# Side-chain substitutions in a minibinder against a Gemmatimonas four helix bundle protein

The target was a four helix bundle protein from Gemmatimonas, or possibly one domain of it: MQDFQNLRVWHEAHAFAVAVDLAAKQSARGRAELINQLRRAADSIPANIAEGSGQLTDPQFVRFLAIALGSATESANHLMLARDTHALPIPVAEELLSRIGRVRRMLINLLKRLNAV

The starting design was a minibinder of 70 residues: SLLSEFFDILDDGAESGDVEQLVRKARRFARENKAKVGPALLEKFRKGARKTLDAPTAARVLAVLDEIEA

Co-folded model of the target and the binder:
Amino acid sequence: MQDFQNLRVWHEAHAFAVAVDLAAKQSARGRAELINQLRRAADSIPANIAEGSGQLTDPQFVRFLAIALGSATESANHLMLARDTHALPIPVAEELLSRIGRVRRMLINLLKRLNAV
Amino acid sequence: SLLSEFFDILDDGAESGDVEQLVRKARRFARENKAKVGPALLEKFRKGARKTLDAPTAARVLAVLDEIEA
Repeated sequence: MQDFQNLRVWHEAHAFAVAVDLAAKQSARGRAELINQLRRAADSIPANIAEGSGQLTDPQFVRFLAIALGSATESANHLMLARDTHALPIPVAEELLSRIGRVRRMLINLLKRLNAV
Repeated sequence: SLLSEFFDILDDGAESGDVEQLVRKARRFARENKAKVGPALLEKFRKGARKTLDAPTAARVLAVLDEIEA
């Protein structure tokens, strides 16, 4: 079995990235660069969790989880901008913000547990 | 794995803020898995609780985990 598929945070990050990809169809005209930056940041989250889970040591895992957390924070920033500039419908952006908030908290908790020596 | 199942319980409790539900789930988990939880794994559970939960809530969960050793 693949290690990352046993991590609920990976599943939540993956679902978030899928939801962002689907939401891109609802983006306002002329906002493609913002939405593309959001999609890239969103895709990076599950990718780094997966890569980290394949590492041999906890410090290596932590390094990739920190990158994933950074991408989650970047995604939240892009979503706030998309909401406040109407690049995405407000309800869509708000739902995505709720989801990424949960992913960020899960990543922080996992990072805390890995550094508790 | 038991570790990931316990961490899921902790994460759910931290998200909901429902301390009583968290303690109930932790107790059920501990009782169902008592025979499978050795000292090394138990210490990982304890550290996870301290790192995930506020101090009063962690103390409640730590008390539940102490039942495994009794």

The site lay on the target's helices and comprised Arg8, Ser98, Gly101, Arg102, Arg105, Met106, Asn109, Leu110, Lys112 and Arg113. All structures and effects on binding described here were computed, and none was measured. Each step introduced a mutation into the running best, initially the starting design, and was judged against it.

## Step 1: Asp8 to Tyr

Mutating Asp8 to Tyr, in the binder's first helix, had a negative predicted effect. A small acid gave way to a large, neutral aromatic group, but neither version of the binder could be placed reliably on the target, so no contact explained the result.

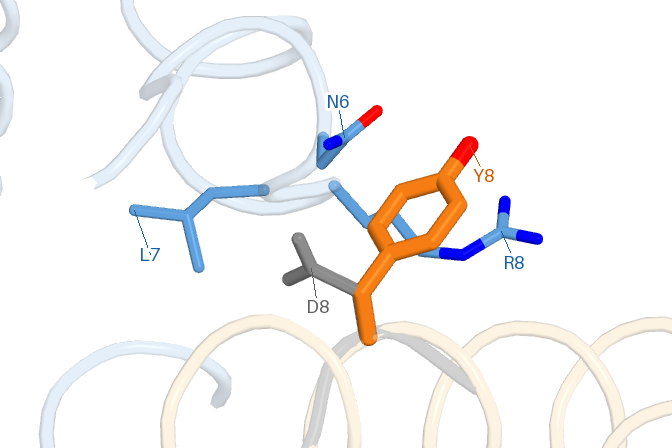
Asp8 to Tyr near target Asn6, Leu7 and Arg8, with the old binder laid onto the new pose, the old side chain gray, the new one orange and target residues blue. The close-ups each come from a single predicted structure, whose polar contacts are dashed; the text counts only contacts that most of the models share.

## Step 2: Gly48 to Tyr

Gly48 to Tyr, in the binder's third helix, was disfavored by the calculation. Replacing glycine often stabilizes a helix, although a tyrosine ring also needs considerable room. With the binding orientation uncertain before and after, the cause remained open.

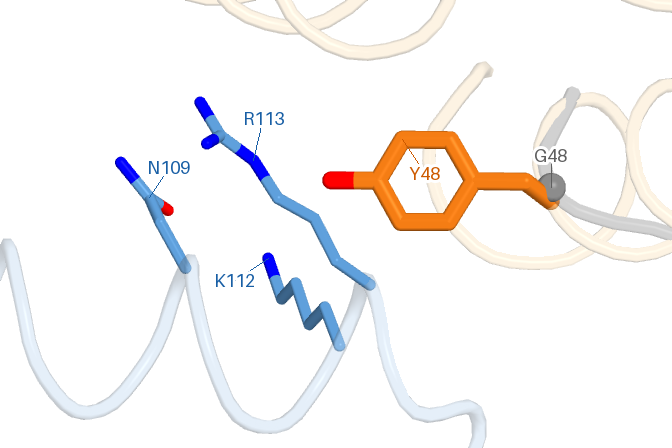
Gly48 to Tyr with target Asn109, Lys112 and Arg113, the old binder superposed on the new pose.

## Step 3: Asp8 to Ala

The binder mutation Asp8 to Ala was computed to be unfavorable. Again the model offered no trustworthy interface. Since both a small and a large neutral residue fared worse than aspartate, the loss of charge was a more plausible cause than size.

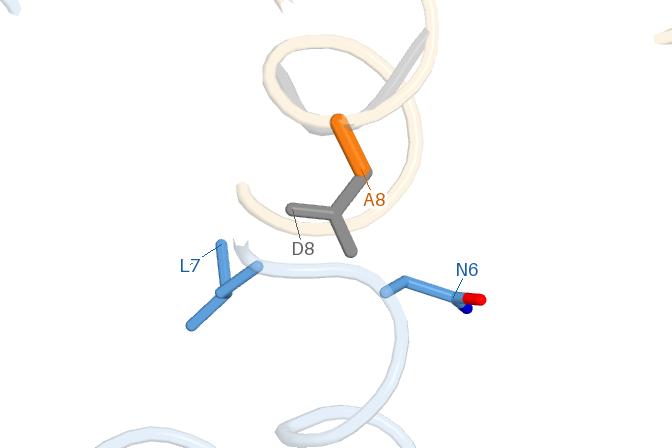
Asp8 to Ala beside target Asn6 and Leu7, the old binder overlaid on the new pose.

## Step 4: Phe7 to Gln

Changing Phe7 to Gln in the binder's first helix was predicted to be damaging. A flexible polar amide replaced a hydrophobic ring, but the complexes were too uncertain to show what that ring had contributed.

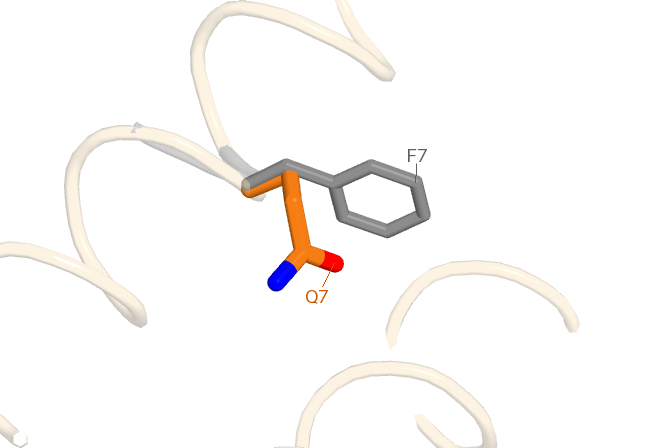
Phe7 to Gln, with the old binder laid onto the new pose and no target residue close enough to draw.

## Step 5: Asp12 to Gln

For Asp12 to Gln, on the same helix, the predicted effect was negative. The mutation removed a charge and lengthened the side chain, and the binder still lacked a well-defined position on the target. The starting design remained the running best.

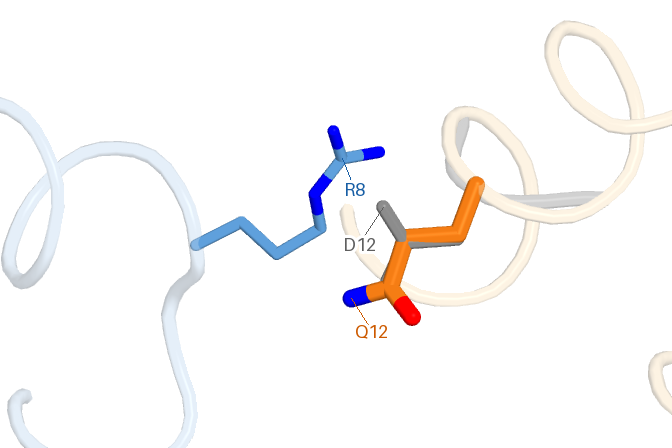
Asp12 to Gln near target Arg8, the old binder superposed on the new pose.

## Step 6: Phe7 to Trp

Phe7 to Trp was strongly favored by the calculation and was carried forward. The binder could now be placed with confidence, its Trp7 resting against target Leu110 and Arg113.

An indole offers a broader surface than a phenyl ring, and it suits both the hydrocarbon of leucine and the long side chain and flat cationic head of arginine. Taken with the glutamine result, this suggested that a large aromatic group here helped to anchor the first helix.

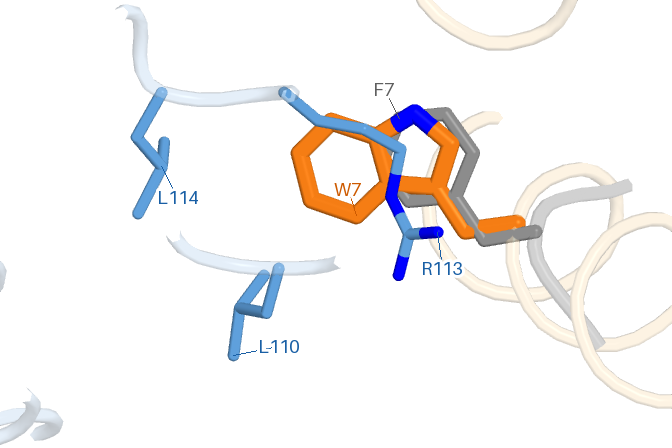
Phe7 to Trp with target Leu110, Arg113 and Leu114.

## Step 7: Asp12 to Gln

Asp12 to Gln, now made in the design containing Trp7, was computed to be unfavorable. Binder Asp12 had formed a salt bridge with target Arg8, whereas glutamine merely lay against that residue. Proximity apparently could not substitute for charge pairing, and the aspartate stayed.

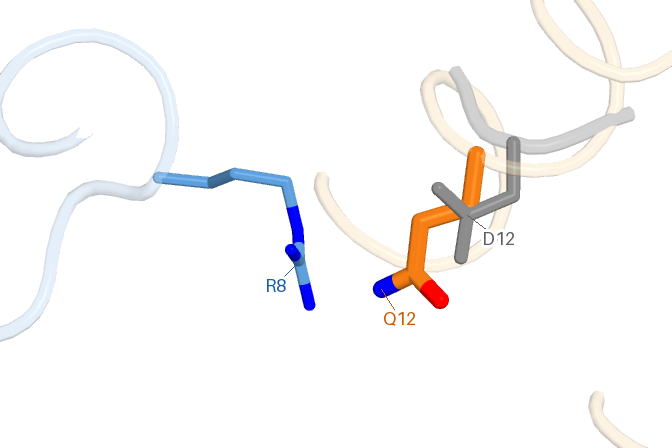
Asp12 to Gln beside target Arg8.

## Step 8: Glu15 to Tyr

The calculation disfavored Glu15 to Tyr, farther along the binder's first helix. Glutamate had leaned on target Arg102 and formed a salt bridge with Arg105. Tyrosine lay against both arginines without the ionic interaction, and its ring presumably gained too little to repay that loss.

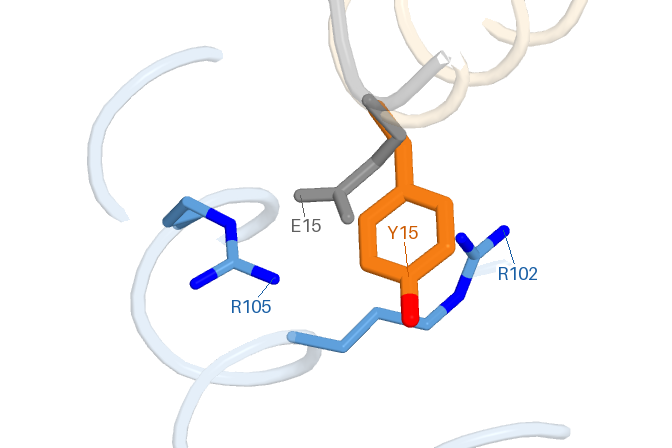
Glu15 to Tyr with target Arg102 and Arg105.

## Step 9: Lys47 to Ala

Lys47 to Ala, in the binder's third helix, was predicted to be tolerated, with essentially no change. The lysine had only grazed target Arg113 and Asn115, and alanine made no persistent contact, consistent with a peripheral position. The running best kept Lys47.

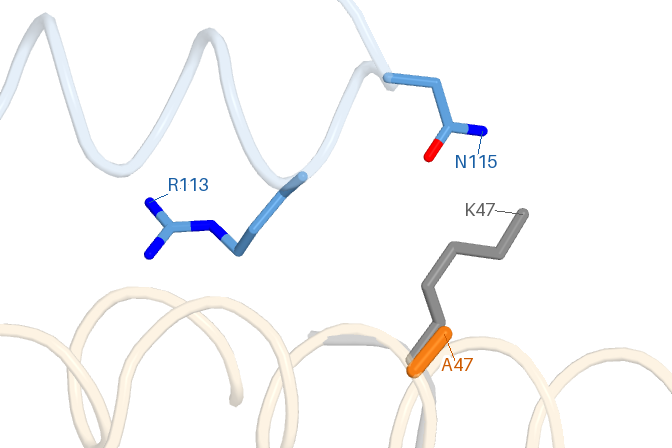
Lys47 to Ala near target Arg113 and Asn115.

## Step 10: Ala14 to Asp

The predicted effect of Ala14 to Asp was positive, and the mutation joined Trp7 in the running best. Alanine at this first-helix position had made no lasting contact with the target, while aspartate formed a hydrogen bond to target Asn109. Elsewhere, binder Asp8 gained a salt bridge with target Arg8.

A carboxylate can accept a hydrogen bond from an asparagine amide, and its charge complements an arginine-rich surface. The benefit may therefore have been partly local and partly due to a better fit along the helix.

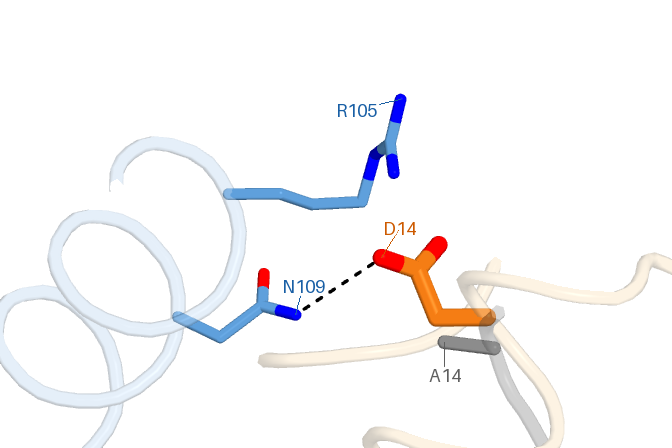
Ala14 to Asp with target Arg105 and Asn109.

## Step 11: Asp14 to Trp

Asp14 to Trp was predicted to be severely damaging. The indole settled against target Arg105, but the hydrogen bond to target Asn109 disappeared, as did the contact of binder Thr52 with that asparagine. The bulky ring seemed to disturb how both the first and third helices met Asn109.

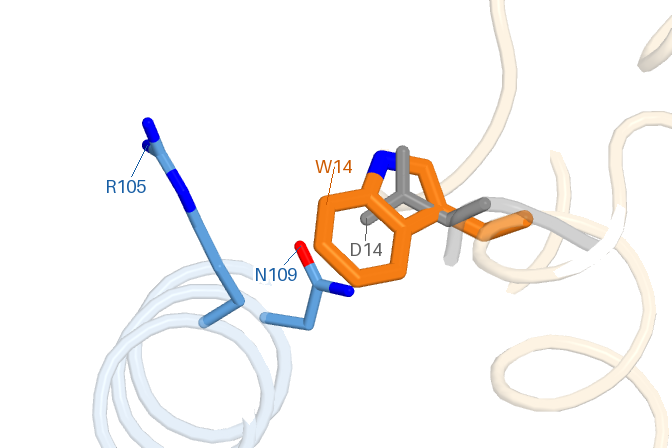
Asp14 to Trp beside target Arg105 and Asn109.

## Step 12: Asp8 to Gln

Mutation of Asp8 to Gln was computed to be highly unfavorable. Binder Asp8 had both touched target Arg8 and formed a salt bridge with it, and glutamine preserved only the touch. Like the tyrosine and alanine variants of the starting design, this pointed to a need for negative charge at position 8.

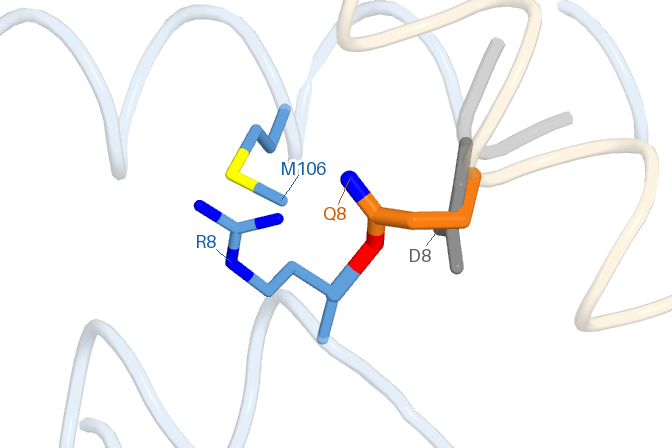
Asp8 to Gln with target Arg8 and Met106.

## Step 13: Glu15 to Asp

Glu15 to Asp had a large negative predicted effect. In the running best, glutamate now only brushed target Arg102 and Arg105, whereas aspartate formed salt bridges with both and pressed against Arg102. Binder Leu10 also gained contact with target Arg113, and binder Thr52 with Lys112 and Arg113.

However, binder Asp14 lost its hydrogen bond to target Asn109, and binder Lys51 parted from target Arg113. One interpretation was that the shorter acid reached the arginines only by shifting the interface, sacrificing interactions worth more than the new ones.

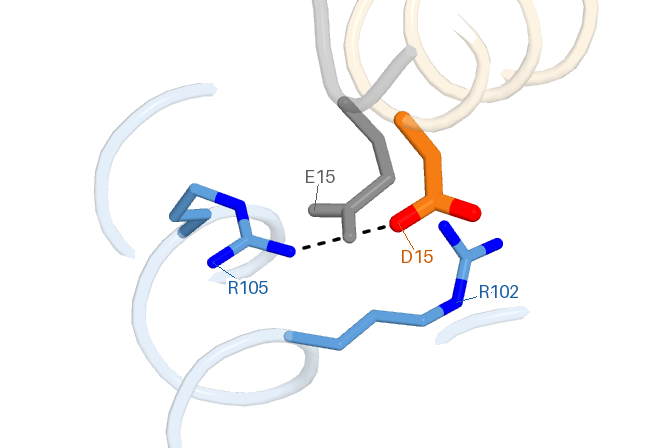
Glu15 to Asp near target Arg102 and Arg105.

## Step 14: Asp14 to Leu

Asp14 to Leu was disfavored by the calculation. Leucine made only glancing contact with target Asn109 and Arg113, and the hydrogen bonds to Asn109 from binder positions 14 and 11 were lost. Binder Lys51 left target Arg113, while binder Leu10 and Thr52 moved against it and Thr52 also met target Lys112.

The added packing evidently did not compensate. Alanine, tryptophan and leucine all lack a side-chain hydrogen-bond acceptor, which may explain why each fell below aspartate.

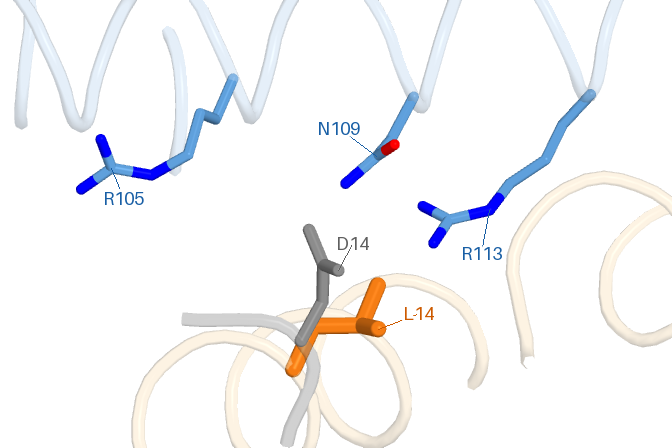
Asp14 to Leu with target Arg105, Asn109 and Arg113.

## Step 15: Lys51 to Asp

The calculation strongly disfavored Lys51 to Asp, in the binder's third helix. Lysine had lain against target Lys112 and Arg113, but aspartate reached only Lys112. A new hydrogen bond from binder Lys47 to the backbone of target Lys112 did not offset the change.

Charge alone would have recommended an acid beside these basic residues. The result suggested that the length and packing surface of lysine mattered more here.

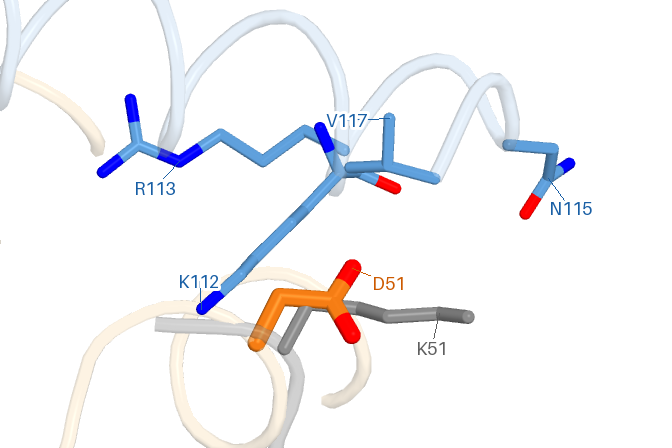
Lys51 to Asp among target Lys112, Arg113, Asn115 and Val117.

## Step 16: Asp11 to Met

For Asp11 to Met, in the binder's first helix, the predicted effect was strongly negative. Aspartate had made a hydrogen bond to target Asn109 and a salt bridge with Arg113. With methionine, which is uncharged and a poor hydrogen-bond partner, the binder could no longer be positioned reliably. Asp11 therefore appeared central to its orientation.

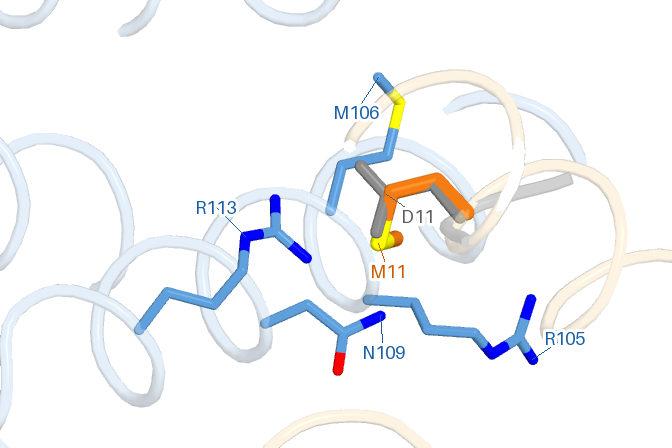
Asp11 to Met with target Arg105, Met106, Asn109 and Arg113, the variant laid onto the earlier design's pose.

## Step 17: Glu15 to Trp

Glu15 to Trp was predicted to be advantageous and entered the running best. Where glutamate had lightly touched target Arg102 and Arg105, tryptophan lay against both and extended to Gly101.

Glycine leaves an open patch on a helix, which the indole could plausibly cover while contacting the neighboring arginines. Tyrosine had not reached Gly101, although it was tested before Asp14 was introduced, when Glu15 still had a salt bridge to lose. Both ring size and background may thus have contributed.

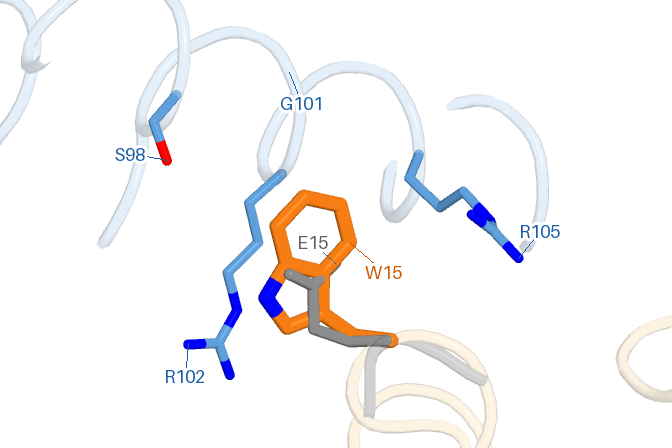
Glu15 to Trp with target Ser98, Gly101, Arg102 and Arg105.

## The combination of Phe7 to Trp, Ala14 to Asp and Glu15 to Trp

The best design overall carried these three mutations: SLLSEFWDILDDGDWSGDVEQLVRKARRFARENKAKVGPALLEKFRKGARKTLDAPTAARVLAVLDEIEA

It was computed to be far more favorable than the starting design, and its interface was predicted with confidence.

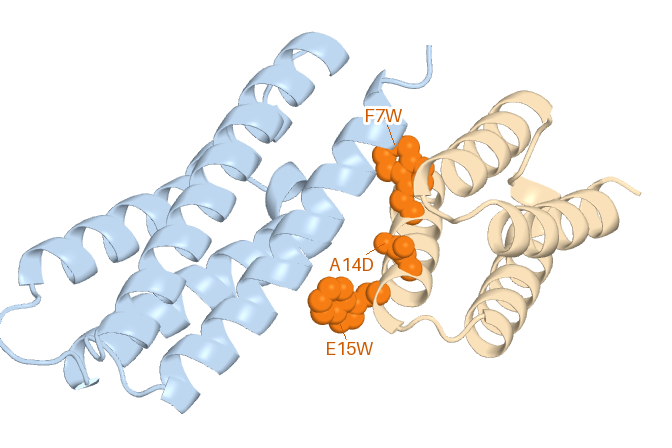
The final complex, with the target pale blue, the binder pale orange and side chains that differ from the start shown as orange spheres.

The predictions favored a first helix with acidic residues flanked by large aromatic ones. At one end, binder Trp7 covered target Leu110 and Arg113, and at the other, binder Trp15 covered Gly101, Arg102 and Arg105. Between them, binder Asp8 paired with target Arg8, and binder Asp12 with Arg8 and Arg102. Binder Asp11 and Asp14 both hydrogen-bonded to target Asn109 while forming salt bridges with Arg113 and Arg105, respectively. On the third helix, the long side chain of Lys51 was preferred to aspartate against target Lys112 and Arg113. Binder Thr52, which was never varied, contacted target Asn109 and hydrogen-bonded to Arg113.

The calculations argued against neutral replacements for the interface aspartates, a smaller side chain at binder position 7, and a short acid at 15 or 51. Tyrosine was also disfavored at 15 and 48 in the backgrounds tested. For predicted binding to this basic surface, added negative charge or aromatic bulk helped only in particular places, and mutations that cost the hydrogen bonds to target Asn109 were consistently disfavored.